User: The target is a STAS/SEC14 domain-containing protein from Roseobacteraceae.

Target sequence: MIEIGQEPAHNLVTMRIGGELSPEDQDAATPELEQLIEGADGALNAVIILDDQKSWKLEALWKALKFDVRHHNDFRRVAVVGQTDGEKAGVGASRKLTGAEVEFFLMDELDDARAWAIAT

Starting minibinder: HPLTPEEEKIQEEMLEELEEVVEKYKGEGVTKEALDDILEVVEKYRNFFLLGIFVAAIVAAWFGLNN

Co-folded model of the target and the binder:
Amino acid sequence: MIEIGQEPAHNLVTMRIGGELSPEDQDAATPELEQLIEGADGALNAVIILDDQKSWKLEALWKALKFDVRHHNDFRRVAVVGQTDGEKAGVGASRKLTGAEVEFFLMDELDDARAWAIAT
Amino acid sequence: HPLTPEEEKIQEEMLEELEEVVEKYKGEGVTKEALDDILEVVEKYRNFFLLGIFVAAIVAAWFGLNN
């Protein structure tokens, strides 16, 4: 499941990713994200909340990777909000693979994550 | 803003390699081996295209599940 929110005044998208990610979830998210990208003043700021994420369908993973390849320059900061040391280590490892600045925050640090994501 | 012809070619090459990995694992799903092969392609192209928001989430979740 993917839930999308926005704060246009801060060029901010918030995504909550949880449960099983299906191809239908990605098909629904892509046009919403592309609309936000088109409307943004420069690259978007992002907060991604990993909320009880259980699995990905392979086709959903493929669609997500295609999105990332096509929009690789469209994000400035990505705050990843999670719970575990493994998730923190994964964010650290992903930093070299993304064009955005990426940082990990705990669930109880969500306000700090948002503040960091939108800070100029 | 359009990519240059060279950038378009490199992007298409990356997408083709990723599609080949996905096809290789189509009957098996998202395995450790599938993710390893995907990340190898991403690493190969990191000097031309870095990925956006989903790769960070995928890698974070995968490390959380495989530790």

Reply: All structures and binding outcomes here are predictions, with no measurements behind them.

User: What does the binder mutation G52->S do to binding?

Reply: Predicted binding becomes stronger. In this binder loop, glycine offers only a backbone hydrogen bond to target D68. Serine keeps it, adds a side-chain bond to D68 and a backbone bond to target T98, and rests against target H72 and F75. That extra anchoring probably explains the gain. This design becomes the reference, the base for further mutations.

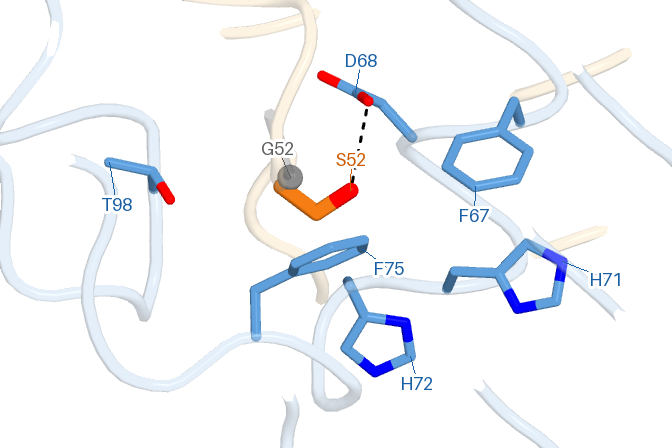
G52->S, with the old residue gray, the new one orange, and target residues including D68, H72 and T98 blue. The close-ups each come from a single predicted structure, whose polar contacts are dashed; only those that persist from model to model count as bonds in the text.

User: Rate L18->V with L51->F: helps, hurts, or neutral?

Reply: The pair hurts predicted binding. In binder helix 1, the shorter valine still reaches target W62 but loses L65. In the loop, phenylalanine adds packing on target L65 and L97, while binder I38 loses L65, so the ring may displace its neighbors. Either mutation could be responsible.

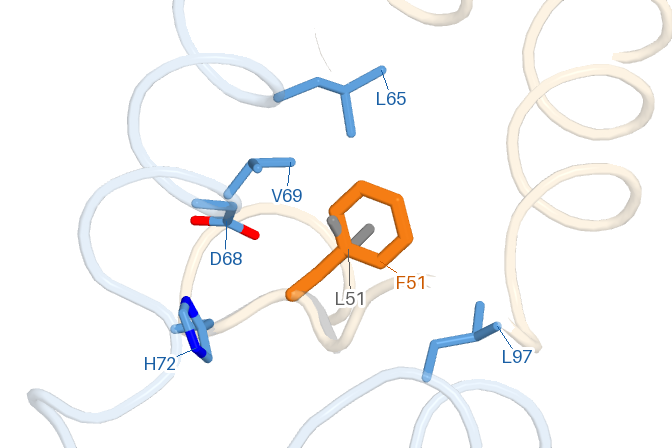
L51->F beside target L65, D68, V69 and L97.

User: Say whether L39->A with F63->N hurts or helps.

Reply: It helps greatly in the prediction, and both mutations enter the reference. Position 39, in binder helix 2, only grazes target L97 with either residue. In helix 3, asparagine trades the ring's contacts with target A89 and A93 for packing and a hydrogen bond at the G86 backbone. These modest changes don't clearly explain so large a gain.

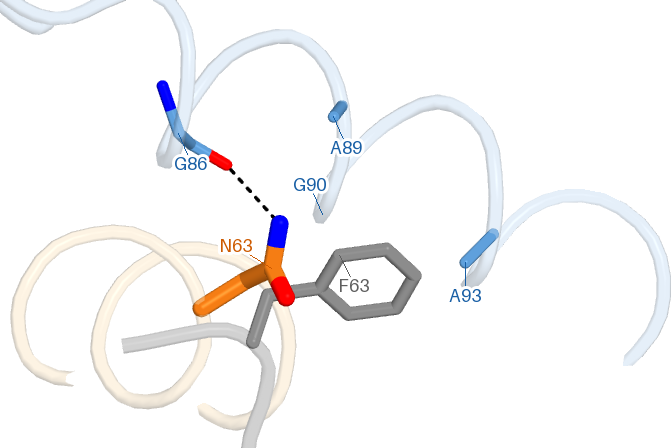
F63->N near target G86, A89, G90 and A93.

User: Before I order S52->G with V59->R, does the pair hurt binding?

Reply: Yes, predicted binding suffers badly, and no reliable bound arrangement emerges. Glycine removes the hydroxyl that bonds to target D68, while arginine puts a long, charged side chain where valine meets target G90 and S94. Either could be disruptive.

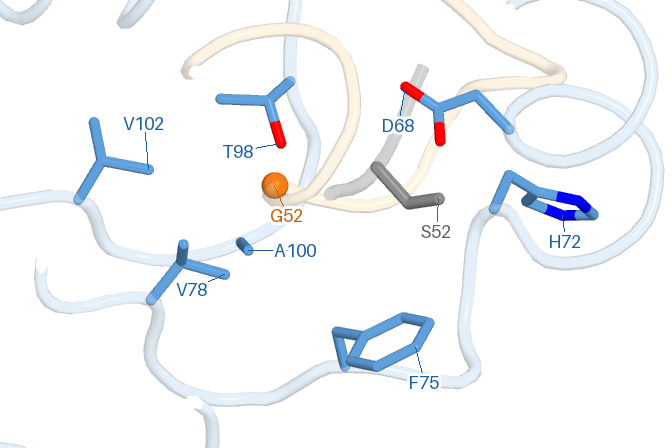
S52->G laid onto the reference pose, near target D68, H72 and T98.

User: S52->F with A60->E: keep or toss?

Reply: Toss; computed binding is far worse, with no trustworthy pose. Phenylalanine cannot replace serine's side-chain bond to target D68 and may be too bulky. Binder A60 lies against target E87, so glutamate there might be repelled.

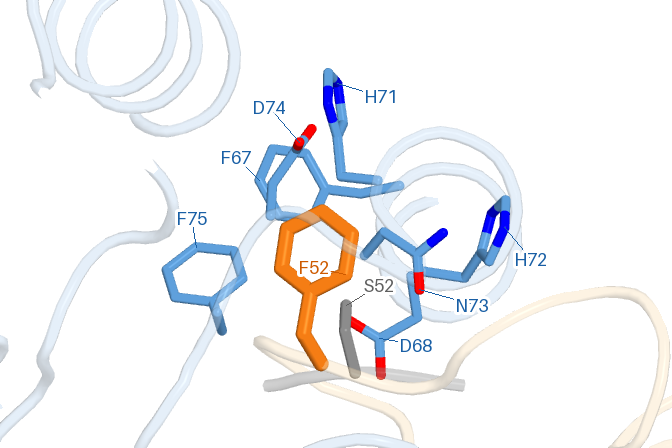
S52->F laid onto the reference pose, near target D68, H71 and H72.

User: What consequence does L15->V with L50->T have?

Reply: Modelled binding becomes weaker. Valine in helix 1 keeps target K66 and V69 but loses W62. Threonine in the loop hydrogen-bonds to the backbone of target G99 but gives up packing on L97 and G99. The new bond apparently cannot repay the combined loss of nonpolar contact.

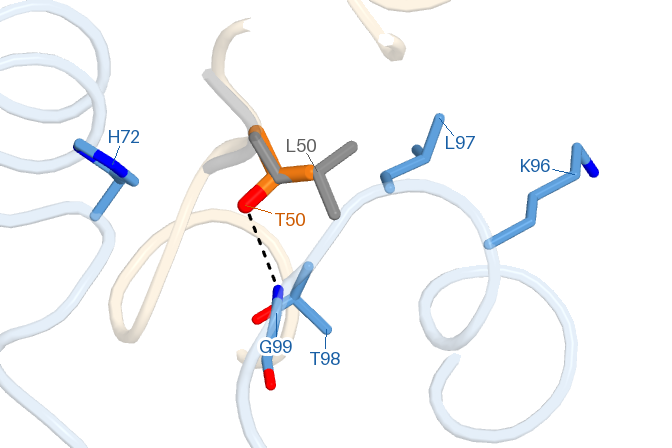
L50->T alongside target L97, T98 and G99.

User: How does L15->E with G64->T rate: helpful, harmful, or neutral?

Reply: Very harmful, by prediction; the binder has no dependable placement. Glutamate puts a charge where leucine covers target W62, K66 and V69. Binder G64 only skims target T84, G86 and E87, but threonine could crowd them or strain helix 3.

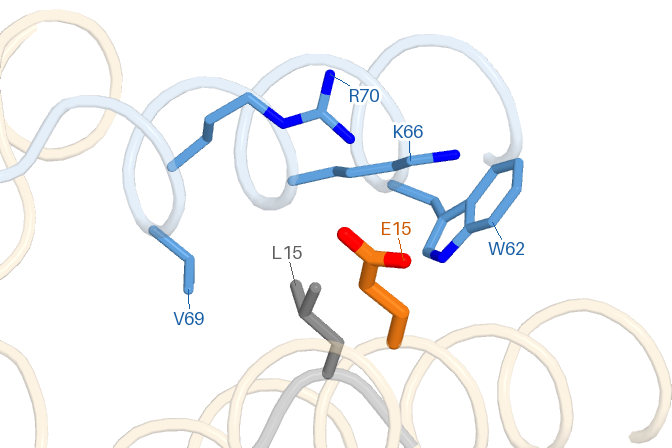
L15->E with target W62, K66, V69 and R70.

User: Does S52->G alone hurt or help?

Reply: It sharply hurts predicted binding. Glycine retains one backbone bond to target D68 but loses serine's other bonds to D68 and T98, along with its packing on H72. Binder L51 also loses its bond to target T98. This isolates the serine's importance, and its loss could suffice to explain the design containing V59->R.

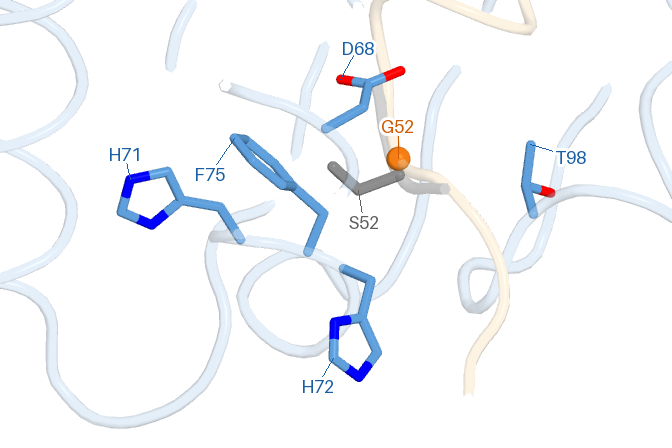
S52->G beside target D68, H72 and T98.

User: Before E12->Q with F54->Q goes on the order sheet, does it hurt binding?

Reply: Yes, expected binding falls steeply, and no convincing complex appears. Binder E12 has no steady target contact, whereas F54 nestles among target M15, Q26, L33, W56, A64, F67 and D68. Putting a polar amide in that largely hydrophobic pocket is the likelier cause, though it isn't isolated.

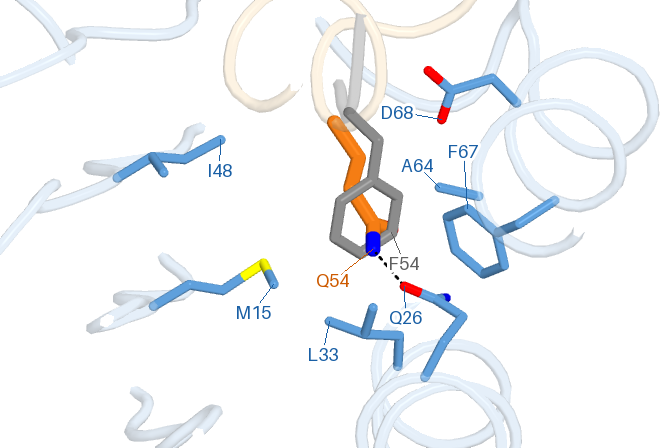
F54->Q among target M15, L33, A64 and F67.

User: L51->R: keep or toss, binding-wise?

Reply: Toss; predicted binding worsens greatly. Leucine lies against target L65 and D68 while its backbone bonds to L97, T98 and G99. Arginine instead touches target F75, and binder L50 loses target L97 and T98. The loop seems to be pulled out of position.

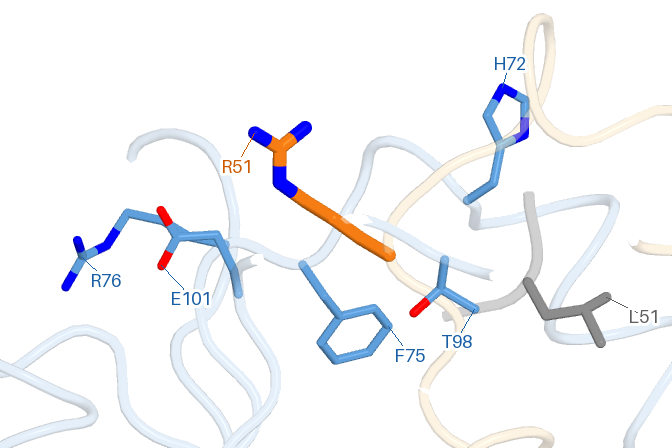
L51->R near target H72, F75 and R76, with the old binder laid onto the new pose.

User: What happens to binding with V59->F and N63->F?

Reply: It is predicted to strengthen, and this design becomes the reference. Binder F59 keeps valine's contacts with target G90 and S94 and extends to A93 and L97. Restoring binder F63 sacrifices the bond to target G86 but regains A89 and A93. The rings plausibly cover this helix's small side chains well, though their contributions can't be separated.

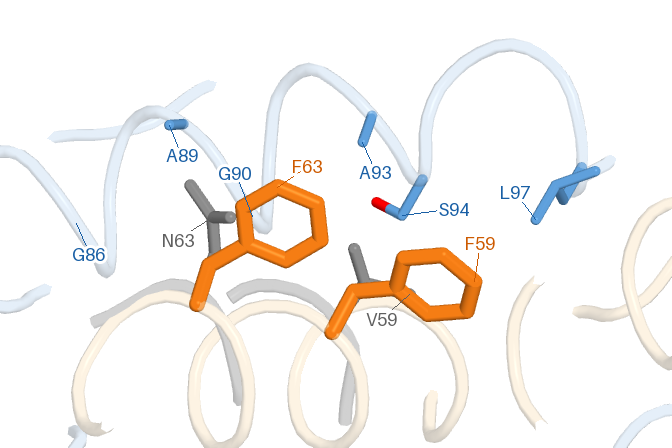
V59->F and N63->F against target A89, G90, A93, S94 and L97.

User: Rate V22->F with F54->L: helps, hurts, or neutral?

Reply: It hurts modelled binding severely. Binder F22 keeps target L58 and W62 and adds E59. Leucine at 54 holds only target A64 and D68, abandoning M15, Q26, L33, W56 and F67. This suggests the pocket needs size as well as hydrophobicity, although the added bulk in helix 1 may contribute.

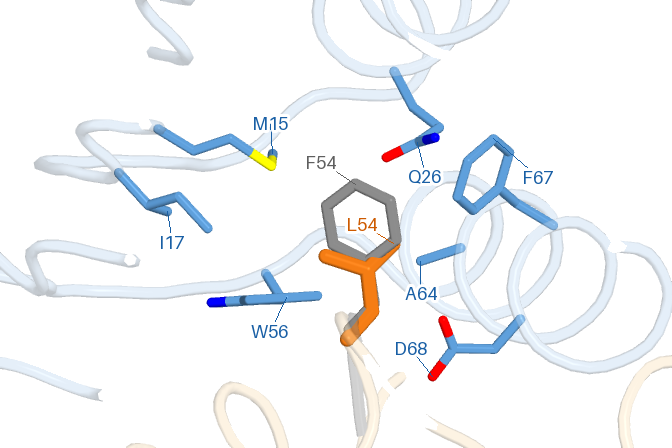
F54->L among target M15, Q26, W56, A64 and F67.

User: Say whether L50->W hurts or helps.

Reply: Neither; predicted binding is about the same, so the reference keeps leucine. Tryptophan still touches target T98 and G99 and exchanges L97 for H72, while binder L51 picks up target L97. The trade appears even.

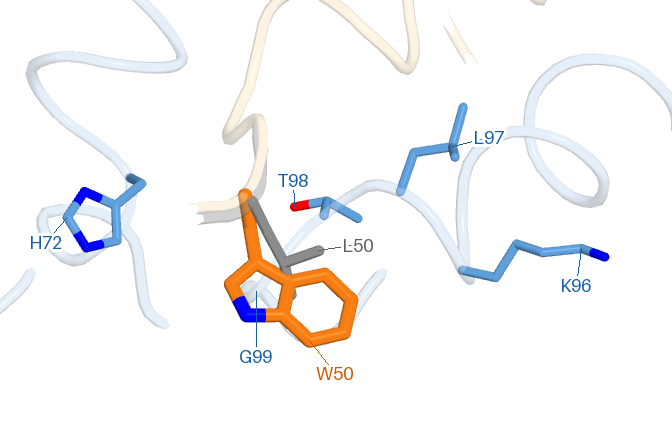
L50->W near target H72, L97, T98 and G99.

User: Before I order I53->F with A60->S, will binding suffer?

Reply: Yes, it is expected to weaken. In the pocket lined by target M15, I48 and F75, phenylalanine gains L33 and A46 but loses F67 and V78. Binder L50 also loses its packing, so the ring may shift the loop. Serine adds a bond to the backbone of target E87, without rescuing the pair.

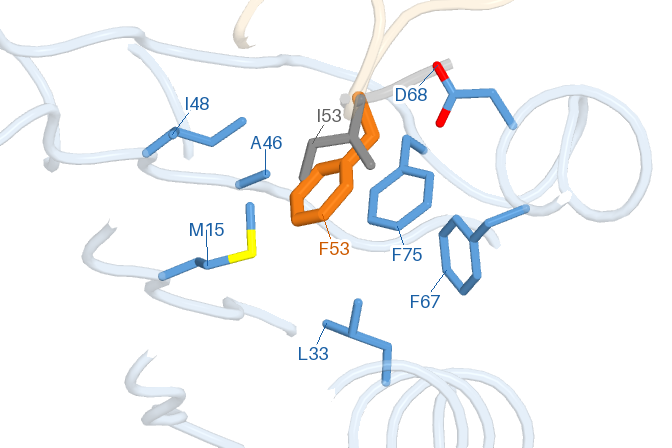
I53->F among target M15, L33, A46, I48 and F75.

User: V30->A with V55->H: keep or toss?

Reply: Toss; computed binding worsens. Binder V30, in a loop, covers target W56, L58 and L61, whereas alanine merely brushes L61. Histidine in helix 3 adds hydrogen bonds to target D68 and S94, but binder L51 loses its backbone bond to target G99. The losses seem to outweigh the new bonds.

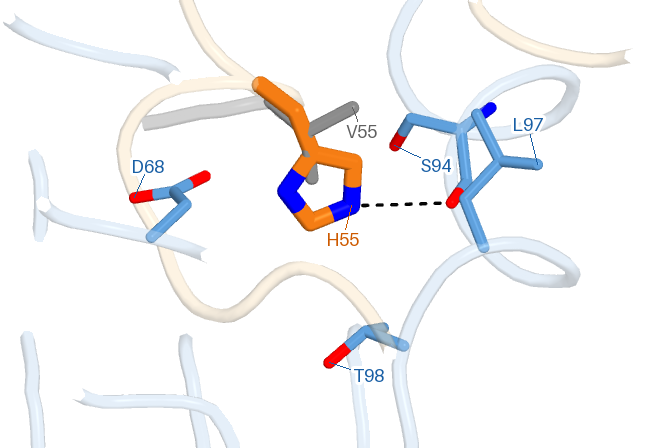
V55->H with target D68, S94, L97 and T98.

User: What consequence does Q11->E with F63->Q have?

Reply: Predicted binding becomes much weaker. Binder Q11 hydrogen-bonds to the backbone of target V69; glutamate cannot donate that bond and hardly reaches V69 or R70. Glutamine at 63 swaps target A89 and A93 for G86. Since asparagine makes a similar swap in a favorable design, I suspect position 11, though glutamine lacks asparagine's hydrogen bond.

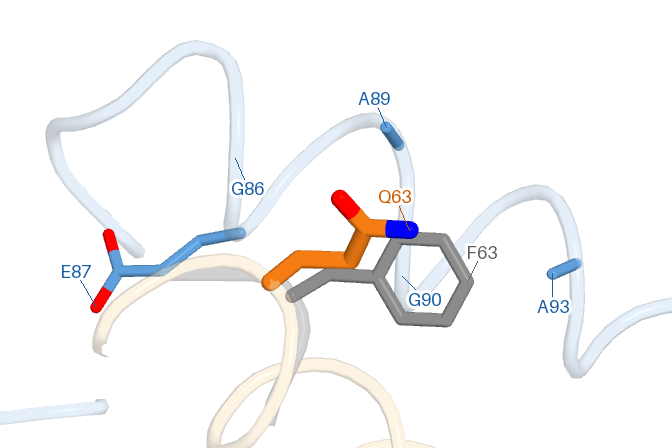
F63->Q near target G86, A89, G90 and A93.

User: Is E43->A with L51->Y helpful, harmful, or neutral?

Reply: It is very harmful to predicted binding. Position 43, in helix 2, has little target contact either way. Tyrosine loses leucine's packing and backbone bonds and lies against target F75 and R76 instead. The resemblance to L51->R points to a displaced loop.

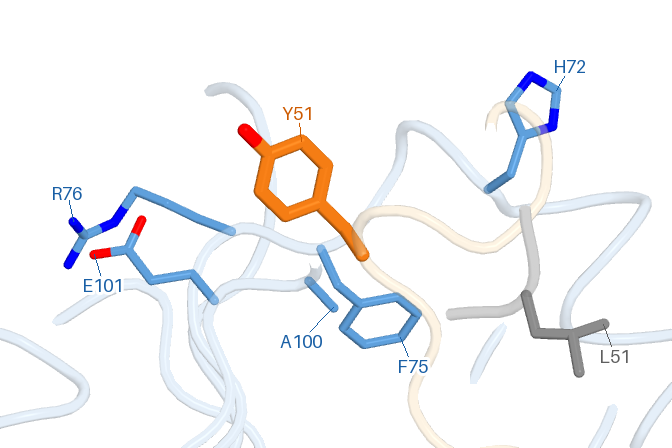
L51->Y near target H72, F75 and R76, with the old binder laid onto the new pose.

User: Which design ranks highest overall?

Reply: The one carrying G52->S, L39->A and V59->F, with F63 as in the start. It is predicted to bind far better than the starting design, with a confidently modelled interface.

Its sequence: HPLTPEEEKIQEEMLEELEEVVEKYKGEGVTKEALDDIAEVVEKYRNFFLLSIFVAAIFAAWFGLNN

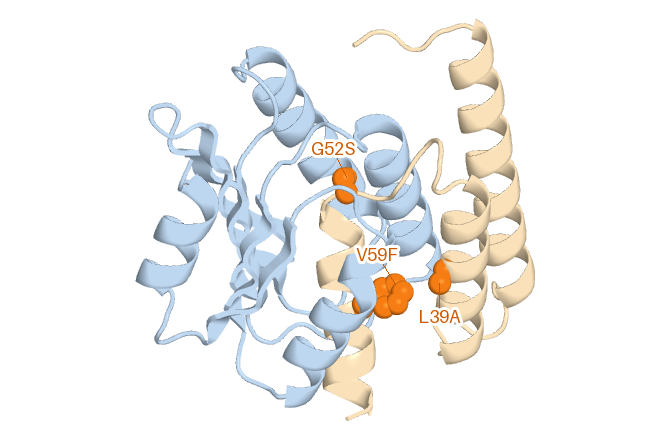
The whole complex, with the target pale blue, the binder pale orange, and side chains that differ from the start as orange spheres.

User: What does this target want from a binder?

Reply: The predictions favor a closely fitted loop and helix tip around target D68, which bonds to the backbone of binder residues 52 to 55 and to the S52 hydroxyl. Leucine suits binder position 51, whose backbone bonds to target L97 through G99, while position 50 accepts leucine or tryptophan. Binder I53 and F54 fill the hydrophobic pocket around target M15 and F67.

Farther out, they favor binder F59 paired with F63 over target G90 and A93, though position 63 also accommodates asparagine alongside A39. Binder Q11 supplies a hydrogen bond, and nonpolar L15, V22 and V30 cover the target from W56 to V69.

They disfavor glycine at binder position 52 and arginine at 51. With less certainty, because the mutations come in pairs, they also argue against aromatics at 51 to 53, smaller or polar residues at 54, glutamate at 11 or 15, and shortening 15, 18 or 30. Extra hydrogen bonds are no guarantee of better predicted binding when packing is lost with them.